# Fitting a nanobody to a Runella nucleotidyltransferase

A phenylalanine sits on a helix of a nucleotidyltransferase from Runella sp., offering a greasy ring amid many charged side chains. This is the site our nanobody is designed against.

Target sequence: MSLFEENRWLQRFQNYQRALTHLDQALKSTEDKSIDEFSDLEIQGTIKCFEMVFDLSWKVLQDYFEEQGYEIGKGPKMNIQQAFKDNLIKDGDEWAKMLDSRNKAAHAYDGDMATEILEKIISSYYFLFDDLDKVLTRIKNNG

Starting nanobody: QVQLQESGGGLVQPGGSLRLSCAASGTIFSSNAMGWYRQAPGKERELVASIPPEGITHYAESVEGRFTISRDNVKNTLYLQMNSLKPEDTAMYYCRDLITRSWGQGTQVTVSS

Predicted starting complex, target first:
């Protein structure tokens, strides 16, 4: 067995999975609370976890496409679009909304904006990340 | 105080269909994302499908194409149409308001010949 530090997308994928576990733990730690009962720390902590998972999600895709010989530009938009074209993700429009939420999260000191992003994380974005984890796990195991 | 009450479970043969309902009260149903979860014996509770107030429904891979989540905001009722049922779908099914994080009591679905 050889651990290839050169296998960049698999190392990035491990980091994605760790970040997703942290997001999952953040959501589980508040499972008995309505969203309006979250403390500011719980809201911002969950949003920070979301930011990390999202940033890693498109970077994993970018590294994967580079390994496959694609010449996709850097950044989330093109890599998400290619993932949709290749059926690695199913909900391209929802991923585009997630990119918009990620960009807004950097400035989510407004309580209404933070709450809106949190609601979407809980009701939608977490499941998109979980789906991507399953897709990439199948690729890793078959590959 | 949010109350969620599921109904429509039962015993059905493989290949059959069931329609689950969840009546909601004490919440602003039309504003909240809703979900169906299930728990098979010895397993963790898992998401089956979710429906936001706006946007796209989400389905677990194992049920996609066979199950349809829908909502009636006038009646404050969440539905799960379950077609082409398999023995693997046997579980207690729970309605959840994803914003208030409230759970229903569950309804049993058993797929057996």
């Amino acid at each position: 067995m050889s651990l290839f530090e050169e296998n960049r997308w698999l190392q990035r994928f491990q980091n994605y999975q760790r970040a997703l576990t942290h997001l999952d733990q953040a959501l589980k730690s508040t499972e008995d609370k309505s969203i309006d009962e979250f403390s500011d720390l719980e809201i911002q902590g969950t949003i920070k976890c979301f930011e990390m998972v999202f940033d890693l999600s498109w970077k994993v895709l970018q590294d994967y496409f580079e390994e496959q010989g694609y010449e996709i530009g850097k950044g989330p938009k093109m890599n998400i679009q290619q993932a949709f074209k290749d059926n690695l993700i199913k909900d391209g429009d929802e991923w585009a909304k997630m990119l918009d939420s990620r960009n807004k999260a950097a400035h989510a000191y407004d309580g209404d904006m933070a709450t809106e992003i949190l609601e979407k994380i809980i009701s939608s974005y977490y499941f998109l990340f979980d789906d991507l984890d399953k897709v990439l796990t199948r690729i890793k195991n078959n590959g | 105080q949010v109350q969620l009450q599921e109904s429509g479970g039962g015993l059905v043969q493989p290949g059959g269909s069931l329609r689950l309902s969840c009546a909601a009260s004490g919440t602003i149903f039309s504003s909240n994302a809703m979900g169906w979860y299930r728990q098979a014996p010895g397993k963790e509770r898992e998401l089956v499908a979710s429906i936001p107030p706006e946007g796209i429904t989400h389905y677990a891979e194992s049920v996609e194409g066979r199950f349809t989540i829908s909502r009636d905001n006038v009646k404050n009722t969440l539905y799960l149409q379950m077609n082409s049922l398999k023995p693997e779908d046997t579980a207690m099914y729970y309605c959840r308001d994803l914003i208030t994080r409230s759970w229903g009591q569950g309804t049993q679905v058993t797929v057996s010949s």

Every structure and outcome here is computed: a prediction, not an experiment, decides how each variant fares. Residues are numbered sequentially along each chain, not by an antibody scheme.

At the start, that ring, target F127, lies against the nanobody's framework L47 and CDR2 H58. In CDR3, I99 pairs its backbone with target I35, while R101 hydrogen bonds to the backbone of target L27, T30 and K33. Framework E61 and E64 form salt bridges with target R138 and K90, respectively. Each variant is built from, and compared with, the best design so far.

## Y59H/L98R

Predicted affinity for the Y59H/L98R variant goes down. In CDR3, L98 rests against target S123, whereas arginine reaches target I122 and F127 and hydrogen bonds to the I122 backbone. Position 59 makes no lasting contact either way. Both framework salt bridges disappear, which may outweigh the gains.

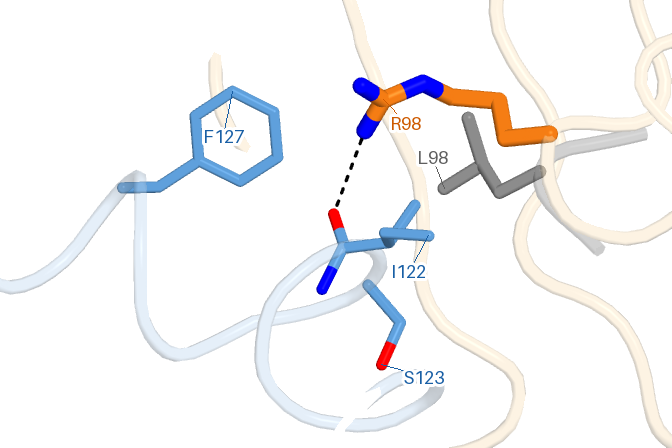
L98R beside target I122, S123 and F127, with the old side chain in gray, the new one in orange and target residues in blue. The close-ups each come from a single predicted structure, whose polar contacts are dashed; some don't hold up in repeat predictions, and the text doesn't count them.

## G55I/R96G/R101K

In the G55I/R96G/R101K variant, the modelled interaction with the target is greatly weakened. Beforehand, G55 only grazes target K97, but both CDR3 arginines hydrogen bond to the target backbone, R96 at E31. Removing them plausibly unmoors the loop, though the variant cannot be placed reliably enough to tell.

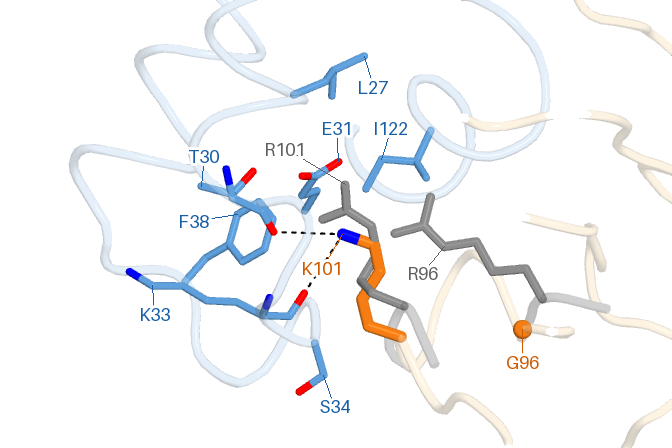
R101K and R96G near target L27, T30, E31 and K33.

## Y59N/I99D/R101M

In this binder, Y59N/I99D/R101M sharply reduces predicted binding. D99 puts a negative charge beside target E119, a likely repulsion. M101 finds hydrophobic company in target I35, F38, L118 and I122, but its side chain cannot donate arginine's hydrogen bonds. The nanobody shifts, N59 just brushes target F127, and the salt bridge to target K90 is lost.

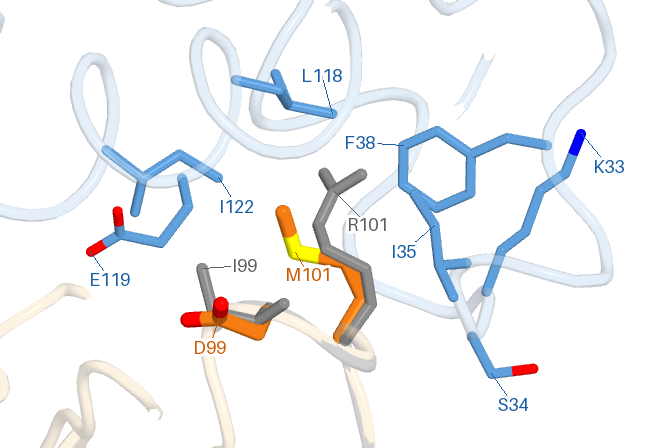
R101M and I99D near target I35, F38, E119 and I122, with the old binder laid onto the new pose.

## I28D/S30G/T57K

Given I28D/S30G/T57K, binding is expected to be about the same. None of these side chains holds a steady contact before or after, which probably explains why the new charges matter so little. The starting nanobody remains the best design so far.

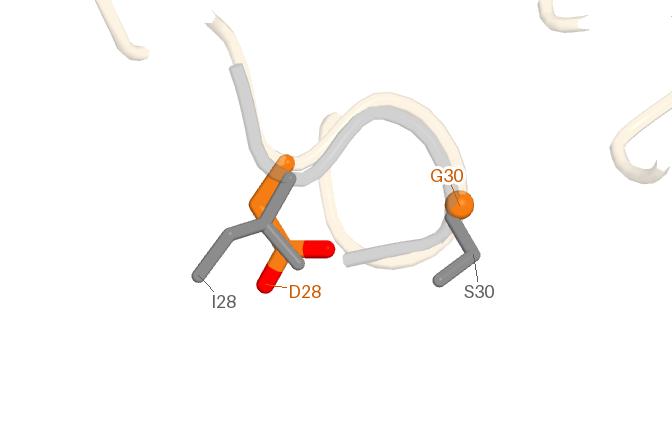
I28D and S30G, with no target residue close enough to draw.

## I56Y/I99R

I56Y/I99R appears beneficial to predicted binding. In CDR2, I56 hardly reaches the target, while tyrosine lies against target D91 and E94 and hydrogen bonds to D91. R99 keeps the backbone pairing with target I35 and adds salt bridges to target D36 and E119. Nanobody H58 also gains a hydrogen bond to target D131.

Both mutations suit their acidic surroundings, so either could be responsible. Both are carried forward.

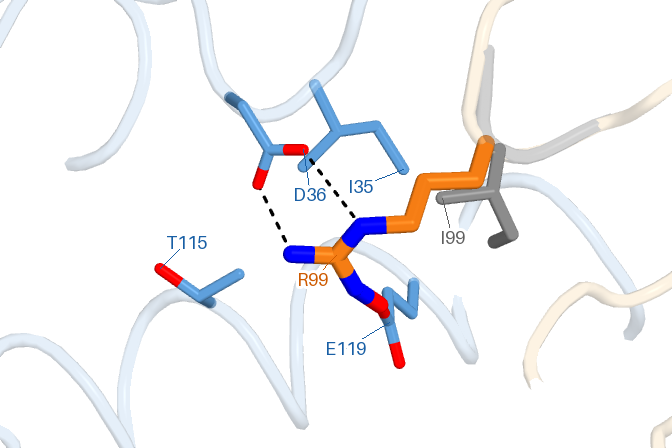
I99R among target I35, D36, T115 and E119.

## Y56D/T100D/R101N

Predicted affinity for the Y56D/T100D/R101N variant drops steeply. It gives up the tyrosine at target D91 and E94, along with the arginine that grips the backbone of target L27 and T30. T100 has little contact to lose. No reliable pose emerges, so repulsion between the new aspartates and this acidic surface is only a reasonable guess.

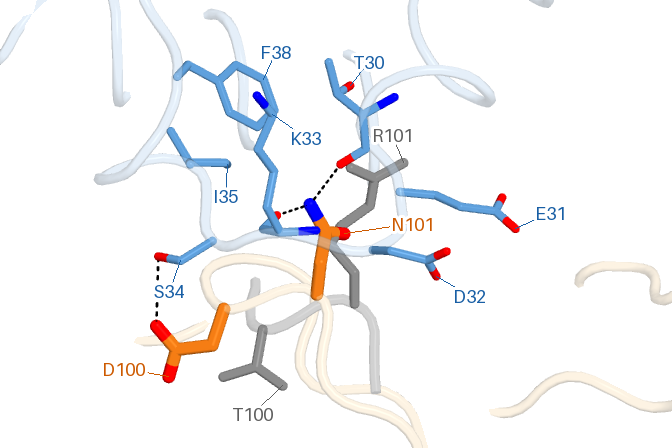
R101N and T100D near target T30, E31, D32, K33 and S34.

## N32L/P52N

In the N32L/P52N variant, the computed interaction is weakened. Position 32 in CDR1 stays out of steady contact, and N52 only skims target E94 and S123. Nanobody Y56 picks up contact with target S124 but loses its hydrogen bond to target D91, a possible source of the decline.

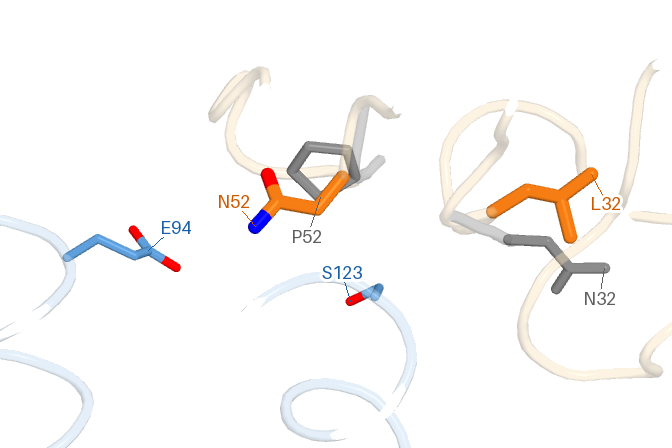
P52N and N32L with target E94 and S123.

## Y56F/Y59R/R96K

In this binder, Y56F/Y59R/R96K reduces predicted binding. Phenylalanine still leans on target D91, but it lacks the hydroxyl for the hydrogen bond and no longer meets target E94. That suggests the hydroxyl is useful, although positions 59 and 96 also lose faint contacts, with target K90 and E31 respectively.

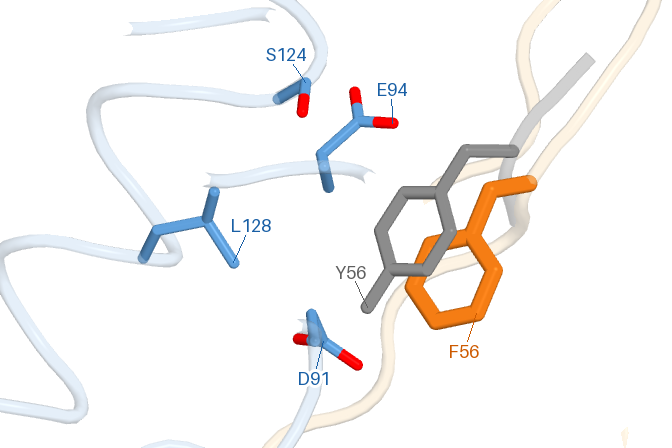
Y56F beside target D91, E94, S124 and L128.

## P52N/E54S/R99I

Given P52N/E54S/R99I, binding is expected to improve. The nanobody shifts, and previously idle CDR2 positions join the interface: N52 hydrogen bonds to target E94 and S124, and S54 to target E94 and K97. Nanobody Y56 switches its hydrogen bond from target D91 to D131, and nanobody S50 meets target F127.

CDR3 pays a price. Back as isoleucine, position 99 still touches target E119 but loses its salt bridges and backbone pairing. Since P52N forms no such network alongside N32L, its value probably depends on context, perhaps on removing the E54 charge near target E94. All three mutations are carried forward.

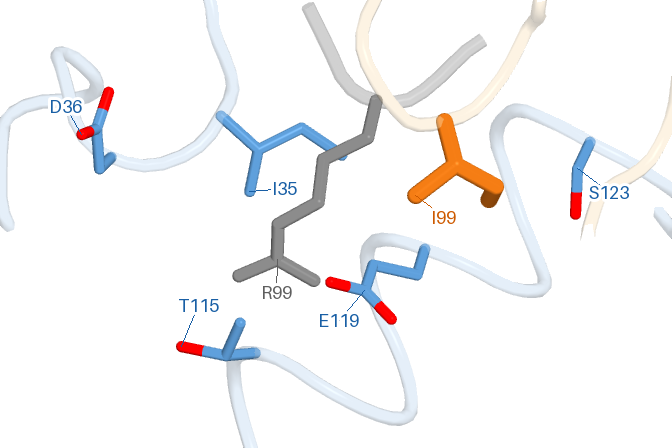
R99I near target I35, D36, E119 and S123.

## A33N/Y56P/I99N

A33N/Y56P/I99N appears highly detrimental to modelled binding. The new asparagines hydrogen bond to target S123 and E119. However, Y56 spans target K90, D91, E94 and L128 while bonding to D131, and proline keeps only the D91 contact. Nanobody S54 loses its hydrogen bonds and N52 lets go of target S124, so the damage to CDR2 likely dominates.

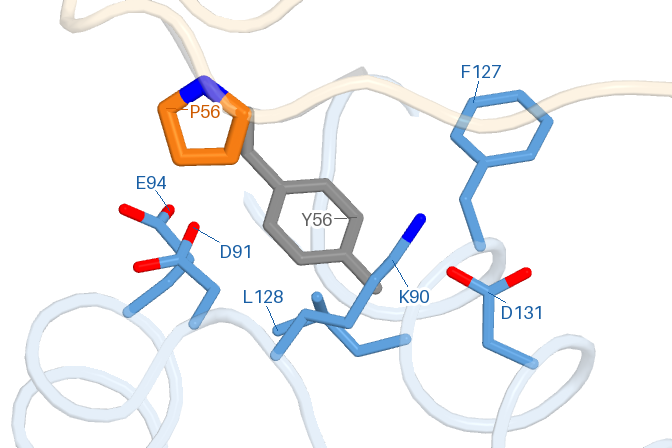
Y56P among target K90, D91, E94, L128 and D131.

## I28S/A33G/Y59F

Predicted affinity for the I28S/A33G/Y59F variant goes up. Position 28 remains out of contact, G33 eases away from target S123, and F59 keeps the hydrogen bond that its backbone makes to target K134. Nanobody L98 regains contact with target S123, but these small changes do not clearly explain the gain. This becomes the best design so far.

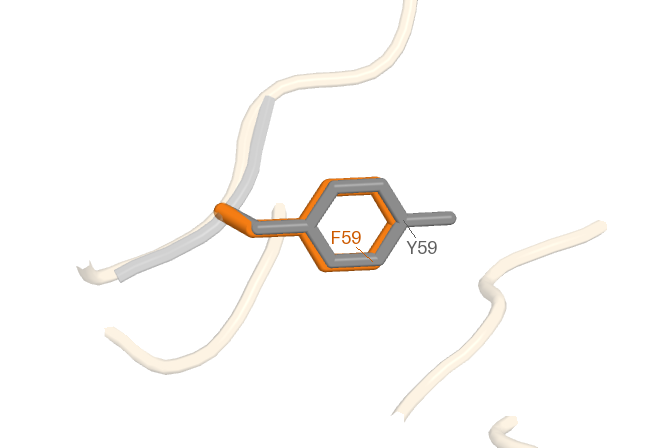
Y59F, with no target residue near enough to be shown.

## S54G/Y56I/F59Y

In the S54G/Y56I/F59Y variant, the predicted interaction is much weaker. Glycine has no hydroxyl to offer target E94 and K97, and isoleucine scarcely reaches the patch that tyrosine covers. The backbone bonds from nanobody positions 57 and 59 to target K90 and K134 go too. CDR2 seems to loosen broadly, and renewed contacts with target I35 and R138 do not compensate.

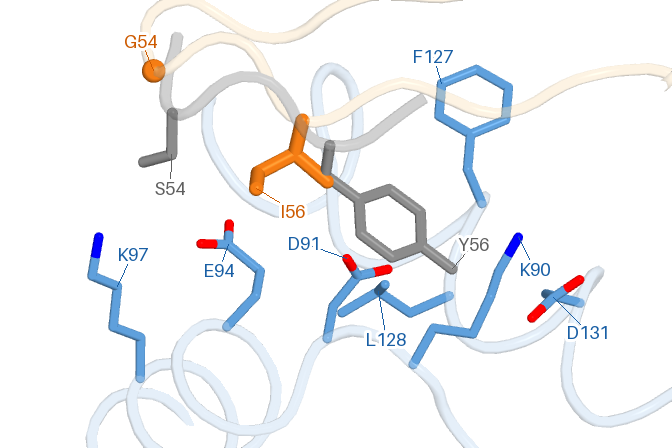
Y56I and S54G near target K90, D91, E94, K97 and D131.

## S54D/Y56N/R101K

In this binder, S54D/Y56N/R101K greatly reduces computed binding. D54 forms a salt bridge with target K97 but drops the bond to target E94. N56 hydrogen bonds to target D91 while covering less surface than tyrosine, and nanobody N52 and T57 lose their hydrogen bonds. K101 preserves the bonds to the backbone of target T30 and K33, which points to CDR2 as the likelier problem.

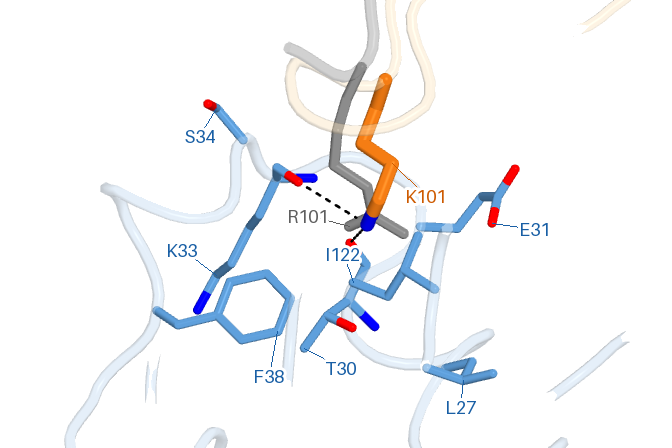
R101K beside target T30, E31, K33 and I122.

## G33S/S50N/I99F

Given G33S/S50N/I99F, binding is expected to be severely diminished. Locally, little looks amiss: S33 gains a hydrogen bond to the backbone of target S123, N50 still meets target F127, and F99 still meets target E119. The cost may be indirect, as nanobody N52 trades target E94 and S124 for D91, and nanobody S54 also releases E94. Any of the larger side chains could be disturbing the fit.

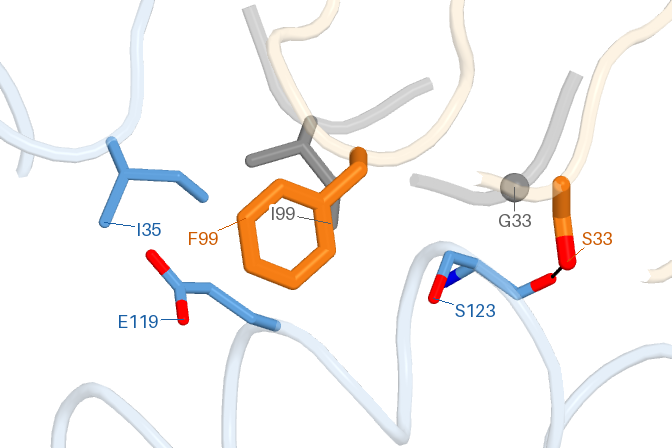
I99F and G33S with target I35, E119 and S123.

## G33A/S54D/Y56L

G33A/S54D/Y56L appears very harmful to predicted binding. A33 restores contact with target S123. D54 pairs with target K97 but also sits close to the like charge of target E94, and L56 touches target D91 and E94 without reaching K90, L128 or D131. Nanobody N52 and T57 again lose their hydrogen bonds, and the return of the framework salt bridges is not enough.

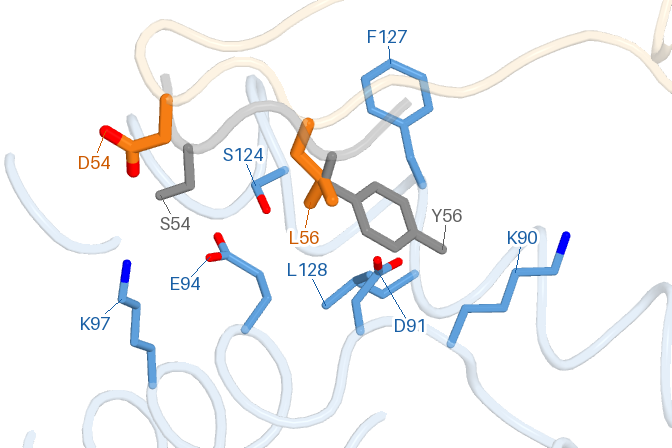
Y56L and S54D among target K90, D91, E94, K97 and L128.

## What this target wants from a binder

The best design overall is I28S/A33G/P52N/E54S/I56Y/Y59F relative to the start. It is predicted to bind far better, with a confidently modelled interface.

Final nanobody: QVQLQESGGGLVQPGGSLRLSCAASGTSFSSNGMGWYRQAPGKERELVASINPSGYTHFAESVEGRFTISRDNVKNTLYLQMNSLKPEDTAMYYCRDLITRSWGQGTQVTVSS

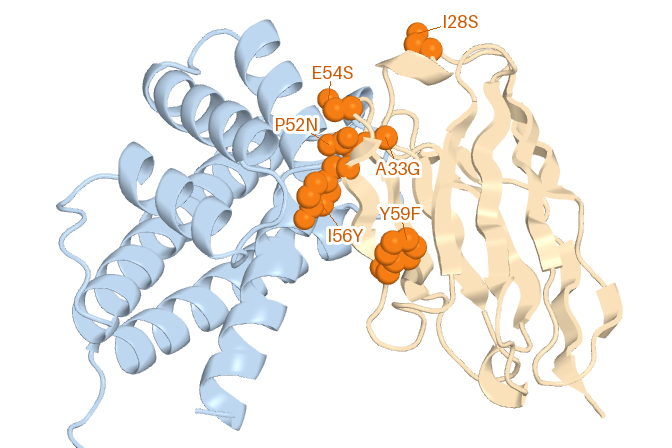
The whole final complex, with the target in pale blue, the binder in pale orange and side chains that differ from the start as orange spheres.

The predictions favor an interface led by CDR2. Tyrosine at 56 supplies a broad ring for target K90, D91, E94 and L128, plus a hydroxyl suited to target D131. Every variant that replaces it fares worse. Small, neutral hydrogen bonders, N52 and S54, suit target E94 and its neighbors K97 and S124. Nanobody L47, S50, H58 and L98 surround target F127, with H58 also bonding to target D130 and D131, while positions 57 and 59 contribute through their backbones.

In CDR3, the predictions favor keeping arginines at 96 and 101 to engage the target backbone around E31. Position 99 accommodates isoleucine or arginine beside target E119.

They argue against acids at binder positions 54, 56 and 99, which all face target carboxylates, and against enlarging 33, 50 and 99 together. Because the mutations come in groups, these preferences are inferences. Still, a pattern recurs: once the CDR2 network is in place, new hydrogen bonds and salt bridges elsewhere do not make up the predicted cost of disturbing it.